Scientist: The target is a DUF1318 domain-containing protein from Gammaproteobacteria: MKKFLVSTFIALLTLSSVTISTASHAQQMTLQQAMDQLQQAKANGWVGEQPNGYLGVVEQTATAQQIAERINEARRQEYTRIAEENDIAVADVELLAGKRAIERSASGHFIKVDGQWRKKP

The starting antibody Fv, numbered sequentially along its heavy (H:) and light (L:) chains, is: VH: EVQLQQSGAELVRPGSSVKISCKGSGYDFTSYRTNWVKQRPGQGLEWIGQIKPEKGETNYNGKFKGKATLTADKSSSTAYMQLSSLTSEDSAVYFCASDNKKTGHAMQFWGQGTSVTVSS VL: DIVLTQSPASLTVSLGQRATISCRASESVELLGITFMHWYQQKPGQPPKLLIYRASILESGIPARFSGSGSRTDFTLTINPVEADDVATYYCQQSKDKPFTFGGGTKLEIK

Computed backbone of the complex, before any changes:
């Protein structure tokens, strides 16, 4: 049973710790650059957390789109790895991660509730 | 329409072997695991083991190691269980059942069962 | 091995009443917030039929009078109202750890 590895991953869903394991093509933005900008992008209301485990674009700018895209690519890879290691569906990992990400979102950051963006109280 | 069609009843002698088949249709055979379950007359259900058809990977209940051998043929969507060195304790109905990750590995589809009677 | 203890072993109820069947696991059947406990119905001469998976999710085609609840080690199958077609033996089963294990069964009868 690999419960410890999954618990560690849930704590590691903070994006600052995932950068080294996956290199992928950025649309002019690296994963590290997206991670460095993520907290400011959330504070500015550009992106927000969704129940599906992925960032959504709240304000449609090229920068917001690049941040969400790069981080979501890394998240997808990590969710797939965890799902394989624990013999569970990727969708279950995504939903767990989304619930955690919404719970950990700062007051004033956008979260998606019932299909609508709102600021977390 | 999903179906698991098992081979017919077997009447066999002690010490012999039997091979039971389970043919799946109406679902993606390689994305499901095929489980085997034993039920003696008037008794409960006992998991024997499972096979993942993609690579032929098996897991057995330790109680059935050396008794049961699980194989699968992807091209015919058929799983097999061979029972060896049969004794009266092996007289039971044997079910195949398919699970996947989506249901948390609940056994969603069941064959009709194959009766094995070991008679001296 | 995870041992599942069902109670009662036998249950007699009137048509239209509520039936409640308990399953207790010897250790948690939860992993990453996902519960790996399932319920089956079996009538004589038939294979088991999946009723509820992951403790509380109703399988397609199963009437809404069947429901499941519980977490970690303690689980309940509820049939409300009980109908004549529900005469059967009910089994809980865990898929968290191998070997997969079943409860001993609960025979439901109508008086």
């Amino acid at each position: 049973m690999k419960k410890f590895l999954v618990s560690t991953f849930i704590a590691l869903l903070t994006l600052s710790s995932v950068t080294i394991s996956t290199a992928s093509h950025a649309q002019q933005m690296t994963l590290q650059q997206a991670m460095d900008q993520l907290q400011q992008a959330k504070a500015n209301g550009w992106v927000g957390e969704q129940p599906n485990g992925y960032l959504g674009v709240v304000e449609q700018t090229a920068t917001a789109q690049q941040i969400a895209e790069r981080i979501n690519e890394a998240r997808r890879q990590e969710y797939t790895r965890i799902a394989e290691e624990n013999d569970i569906a990727v969708a279950d990992v995504e939903l767990l991660a989304g619930k955690r990400a919404i719970e950990r979102s700062a007051s004033g950051h956008f979260i998606k509730v019932d299909g609508q963006w709102r600021k977390k109280p | 329409e999903v179906q698991l069609q098992q081979s017919g009843a077997e009447l066999v002698r002690p010490g012999s072997s039997v091979k039971i088949s389970c043919k799946g249709s109406g679902y993606d055979f390689t994305s499901y695991r095929t489980n085997w379950v034993k039920q003696r007359p008037g008794q409960g259900l006992e998991w024997i083991g499972q096979i993942k058809p993609e690579k032929g990977e098996t897991n057995y209940n330790g109680k059935f190691k050396g008794k049961a051998t699980l194989t699968a043929d992807k091209s015919s969507s058929t799983a097999y269980m061979q029972l060896s060195s049969l004794t009266s304790e092996d007289s039971a109905v044997y079910f195949c059942a398919s699970d996947n990750k989506k249901t948390g590995h609940a056994m969603q589809f069941w064959g009709q069962g194959t009766s094995v009677t070991v008679s001296s | 091995d995870i041992v599942l203890t069902q109670s009662p072993a036998s249950l007699t109820v009137s048509l239209g009443q509520r039936a409640t069947i308990s399953c207790r696991a010897s250790e948690s059947v939860e992993l990453l917030g996902i519960t790996f406990m399932h319920w089956y119905q079996q009538k004589p001469g038939q294979p088991p039929k999946l009723l509820i998976y992951r403790a509380s999710i109703l399988e397609s085609g199963i009437p809404a009078r069947f429901s499941g609840s519980g977490s970690r080690t303690d689980f309940t199958l509820t049939i409300n109202p009980v109908e004549a077609d529900d005469v059967a033996t009910y089994y809980c089963q865990q898929s968290k750890d191998k070997p997969f294990t079943f409860g001993g069964g609960t025979k439901l009868e109508i008086k």

Colleague: All structures and binding outcomes here are computational estimates, and none has been measured.

Scientist: L:K96, in CDR-L3, only grazes the target's M1. Tell me if L:K96→I compromises binding.

Colleague: Yes, predicted binding is compromised, so the starting design remains the running best. The variant cannot be placed reliably on the target, and such a faint original contact doesn't explain the loss.

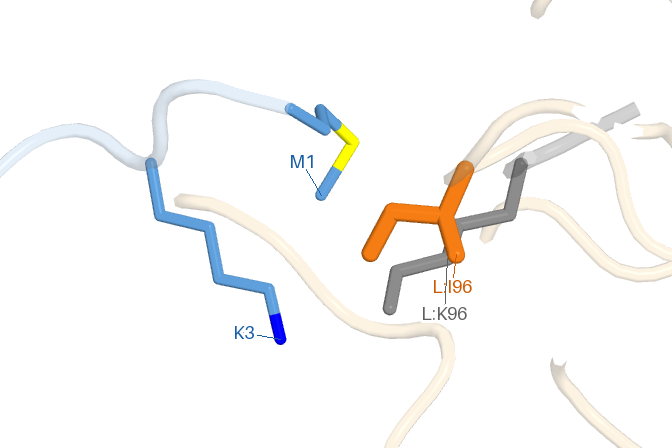
L:K96→I is shown near target M1 and K3, with the old side chain gray, the new one orange and target residues blue. The close-ups each come from a single predicted structure, whose polar contacts are dashed; a bond that most other predictions lack is treated as absent in the text.

Scientist: L:L32, in CDR-L1, rests against target N86. Might the L:L32→F variant be expected to bind more poorly?

Colleague: Yes, poorer binding is expected, and leucine stays. No convincing bound arrangement emerges. Both side chains are hydrophobic, so the trouble may be the ring's bulk and shape.

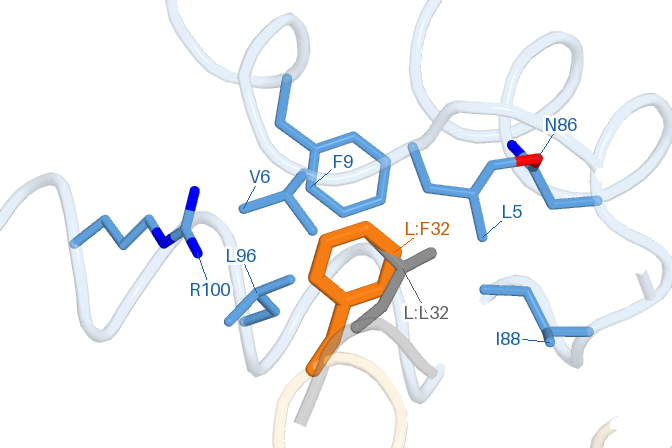
L:L32→F is shown with target residues including N86, I88 and L96.

Scientist: H:K101, in CDR-H3, lies against target D87, I88 and A89 and forms a salt bridge with D87. Would you expect H:K101→R to help the binder engage?

Colleague: Yes, it should help, and this becomes the running best. Arginine keeps those contacts and adds a salt bridge to target E84. Its broad guanidinium group probably lets it reach both carboxylates at once.

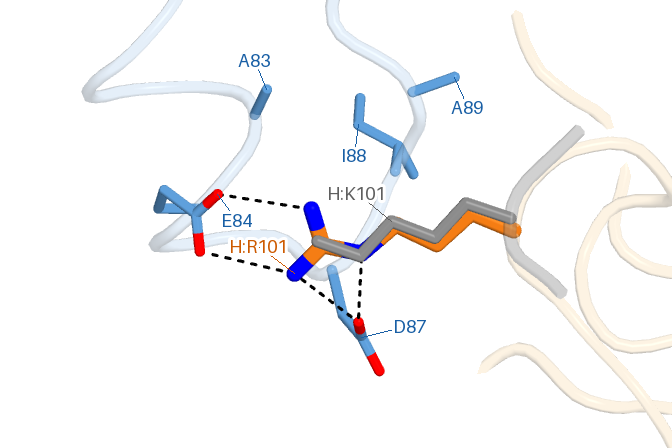
H:K101→R is shown beside target E84, D87, I88 and A89.

Scientist: H:R101 now pairs with target E84 and D87. Quick sanity check on H:R101→Y: gain, loss, or wash?

Colleague: A large predicted loss, so arginine stays. There is no trustworthy pose to inspect, but neutral tyrosine cannot form either salt bridge, which is a likely cause.

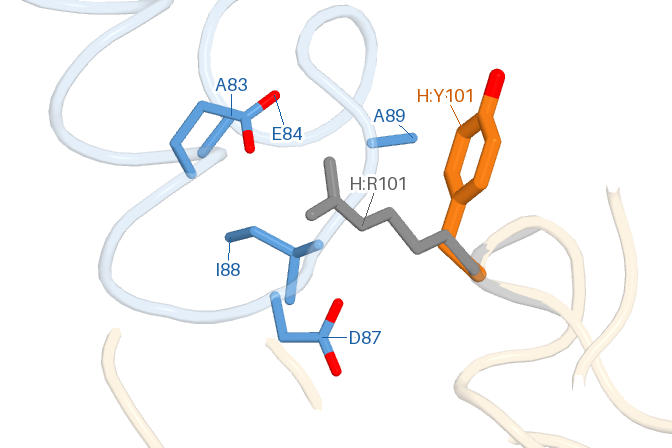
H:R101→Y is overlaid on the earlier pose near target E84, D87, I88 and A89.

Scientist: L:L31, in CDR-L1, just brushes target N86. Is the L:L31→R variant better, worse, or the same as the running best?

Colleague: Better, by prediction, and the replacement is carried forward. Arginine makes a hydrogen bond to the backbone of target N86. Leucine's side chain has no donor, so the new bond plausibly adds an anchor at the end of this target helix.

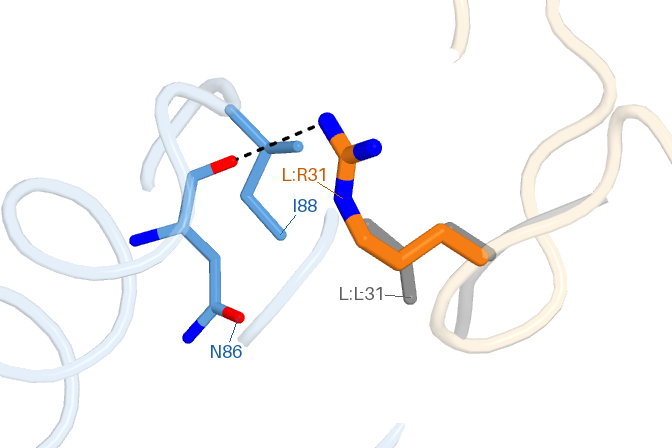
L:L31→R is shown near target N86 and I88, with the old binder overlaid on the new pose.

Scientist: H:R101 lies along target E84, D87, I88 and A89, pairing with both acids. Summarise the binding consequence of H:R101→K with L:R31 in place.

Colleague: Reduced binding is predicted, so arginine is retained. Lysine still touches target D87, I88 and A89, but forms neither salt bridge in this model. Positive charge alone seems insufficient, and arginine's reach and geometry probably matter too.

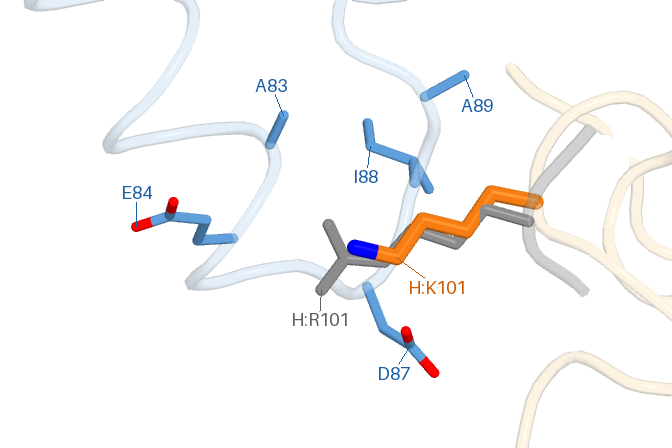
H:R101→K is shown beside target E84, D87, I88 and A89.

Scientist: L:G33, in CDR-L1, has no consistent contact with the target. Tell me if L:G33→S compromises binding.

Colleague: No, predicted binding is intact and about the same, so the running best keeps glycine. Serine skims target L96, apparently too lightly to matter.

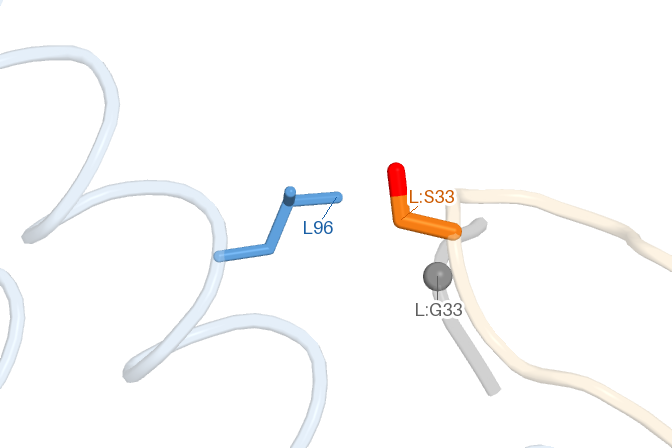
L:G33→S is shown near target L96.

Scientist: L:R31 hydrogen-bonds to the backbone of target N86. Might the L:R31→Q variant be expected to bind more poorly?

Colleague: Yes, poorer binding is expected, and arginine stays. Glutamine sits against target K2 instead, without the backbone bond. It can donate hydrogen bonds, but may be too short to make this one.

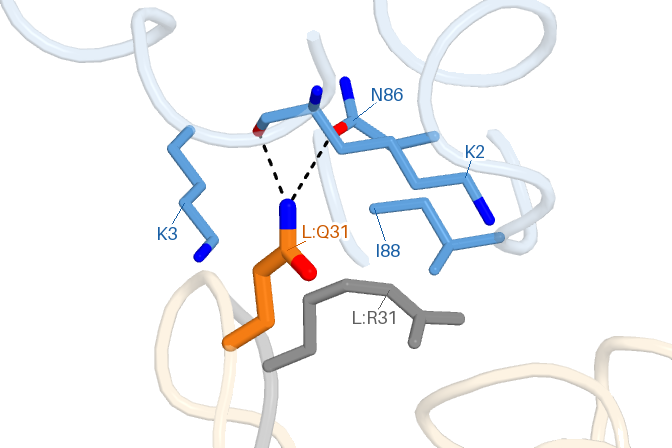
L:R31→Q is shown with target K2, K3, N86 and I88.

Scientist: H:R101 pairs with target E84 and D87, while L:R54, in CDR-L2, forms a salt bridge with target D92. Would you expect H:R101→L together with L:R54→V to help engagement?

Colleague: No, they should hinder it severely, and neither is kept. The prediction settles on no dependable complex. Hydrophobic side chains cannot replace the charged partners of those three acids, which probably explains the drop, though this variant can't separate each replacement's share.

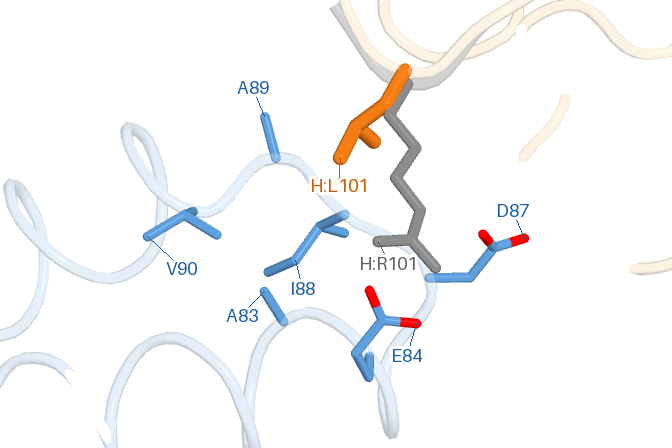
H:R101→L is overlaid on the earlier pose near target E84, D87, I88 and A89.

Scientist: In CDR-L1, L:E30 makes no lasting target contact, and L:I34 sits against target I88 and D92. Quick check on L:E30→I plus L:I34→V: gain, loss, or wash?

Colleague: A predicted gain, and both join the running best. L:I30 has no lasting contact either, L:V34 keeps the same partners, and L:L32 loses a contact with target L5. These contacts don't explain the improvement. Removing a negative charge near an acidic surface might help, as might a smaller side chain at L:34, but neither replacement can be credited alone.

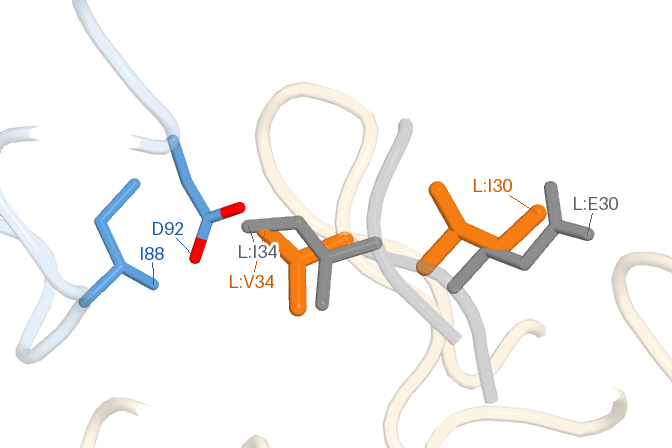
L:I34→V and L:E30→I are shown with target I88 and D92.

Scientist: Neither H:K102, in CDR-H3, nor L:G33 touches the target consistently. Is the variant with H:K102→D and L:G33→S better, worse, or the same as the running best?

Colleague: About the same in the prediction, so neither is adopted. H:D102 grazes target A89, and L:S33 grazes target L96. Both seem peripheral, which may be why even a charge reversal is tolerated.

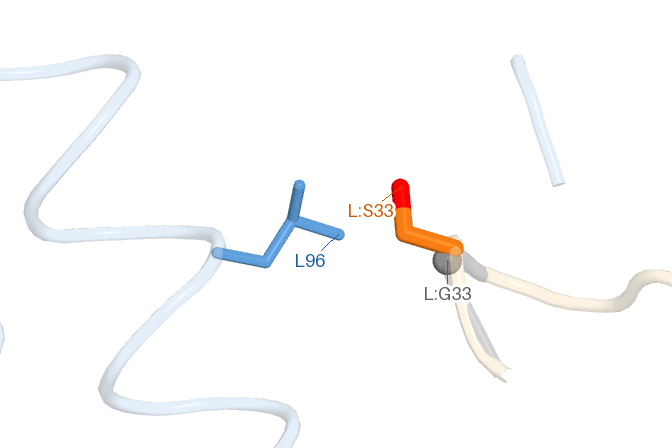
L:G33→S is shown near target L96, with the old binder overlaid on the new pose.

Scientist: L:F100, in CDR-L3, has no regular partner on the target. Summarise the binding consequence of L:F100→Y.

Colleague: Essentially unaltered binding is predicted, and phenylalanine stays. Tyrosine finds no regular partner either, so its hydroxyl presumably adds nothing to the interface.

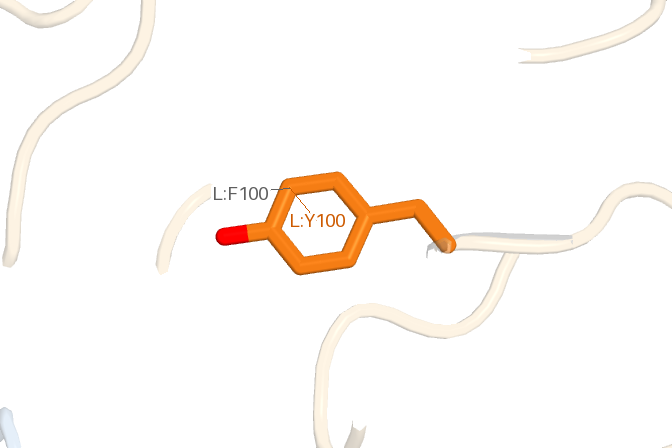
L:F100→Y is shown with the old binder overlaid on the new pose and no target residue close enough to draw.

Scientist: In the running best, L:L32 nestles against target N86, I88 and L96. Tell me if L:L32→S compromises binding.

Colleague: Yes, predicted binding is badly compromised, so leucine is retained. Serine makes only glancing contact with those three residues and target L5. It is probably too small and polar to cover this largely hydrophobic patch. Since phenylalanine also fares worse, the position seems to suit a medium-sized aliphatic side chain.

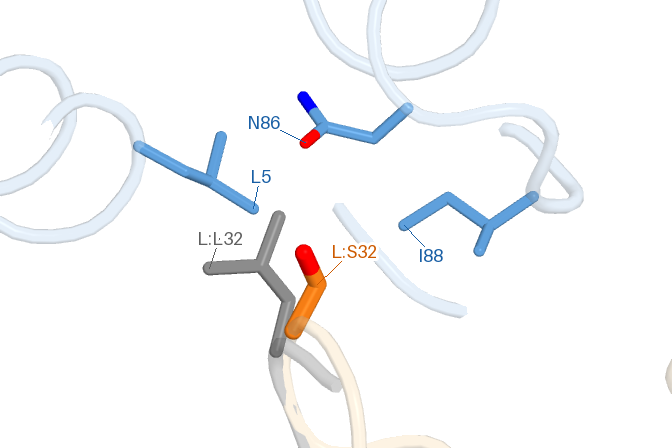
L:L32→S is shown near target L5, N86 and I88, with the old binder overlaid on the new pose.

Scientist: H:R101 bridges target E84 and D87 while lying against I88 and A89. Might the H:R101→H variant be expected to bind more poorly?

Colleague: Yes, far poorer binding is expected, and arginine stays. Histidine keeps only the contacts with target I88 and A89, and L:R31 also loses its bond to the target's N86 backbone. Shorter and mostly uncharged at neutral pH, histidine probably cannot hold the two acids, and the disturbance appears to spread to the light chain's contacts.

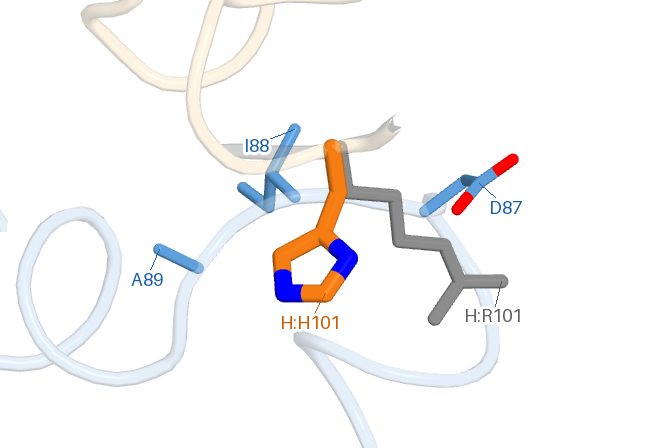
H:R101→H is shown near target D87, I88 and A89, with the old binder overlaid on the new pose.

Scientist: Which design is best overall?

Colleague: The one carrying H:K101→R, L:L31→R, L:E30→I and L:I34→V. It is predicted to bind far better than the starting design, with moderate confidence in its modelled interface. Its sequence is: VH: EVQLQQSGAELVRPGSSVKISCKGSGYDFTSYRTNWVKQRPGQGLEWIGQIKPEKGETNYNGKFKGKATLTADKSSSTAYMQLSSLTSEDSAVYFCASDNRKTGHAMQFWGQGTSVTVSS VL: DIVLTQSPASLTVSLGQRATISCRASESVIRLGVTFMHWYQQKPGQPPKLLIYRASILESGIPARFSGSGSRTDFTLTINPVEADDVATYYCQQSKDKPFTFGGGTKLEIK

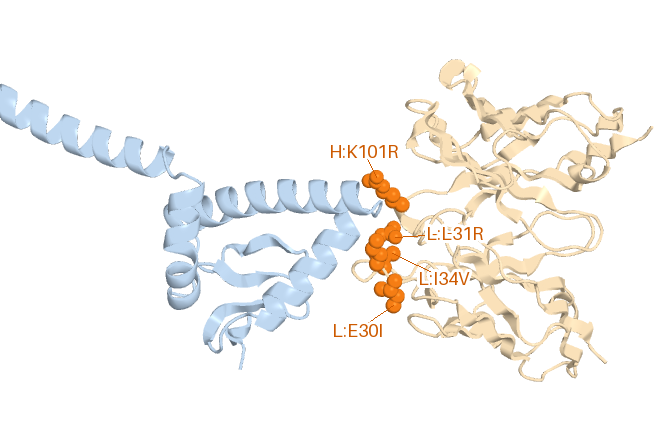
The final complex is shown with the target pale blue, the binder pale orange and side chains that differ from the start as orange spheres.

Scientist: What does this target want from a binder?

Colleague: The predictions favor positive partners for the acids in and around the target's D87–A89 loop, together with hydrophobic cover for its I88. The clearest preference is arginine at H:101, spanning target E84 and D87. Arginine is also favored at L:31, where it reaches the target's N86 backbone. In the model, H:R33 forms a salt bridge with target D87, H:H105 hydrogen-bonds to that residue's side chain and backbone, and L:R54 pairs with target D92, though no variant isolates these three.

For hydrophobic cover, the predictions favor leucine at L:32, against target N86, I88 and L96, with L:V34 and L:F36 also meeting I88. The support for L:V34 comes only in combination with L:I30.

They argue against lysine, and especially tyrosine or histidine, at H:101, and against making H:101 and L:54 hydrophobic together. They also disfavor phenylalanine or serine at L:32, leucine or glutamine at L:31, and, for unclear reasons, isoleucine at L:96. The replacements tried at L:33, L:100 and H:102, which contact the target lightly at most, leave predicted binding about the same.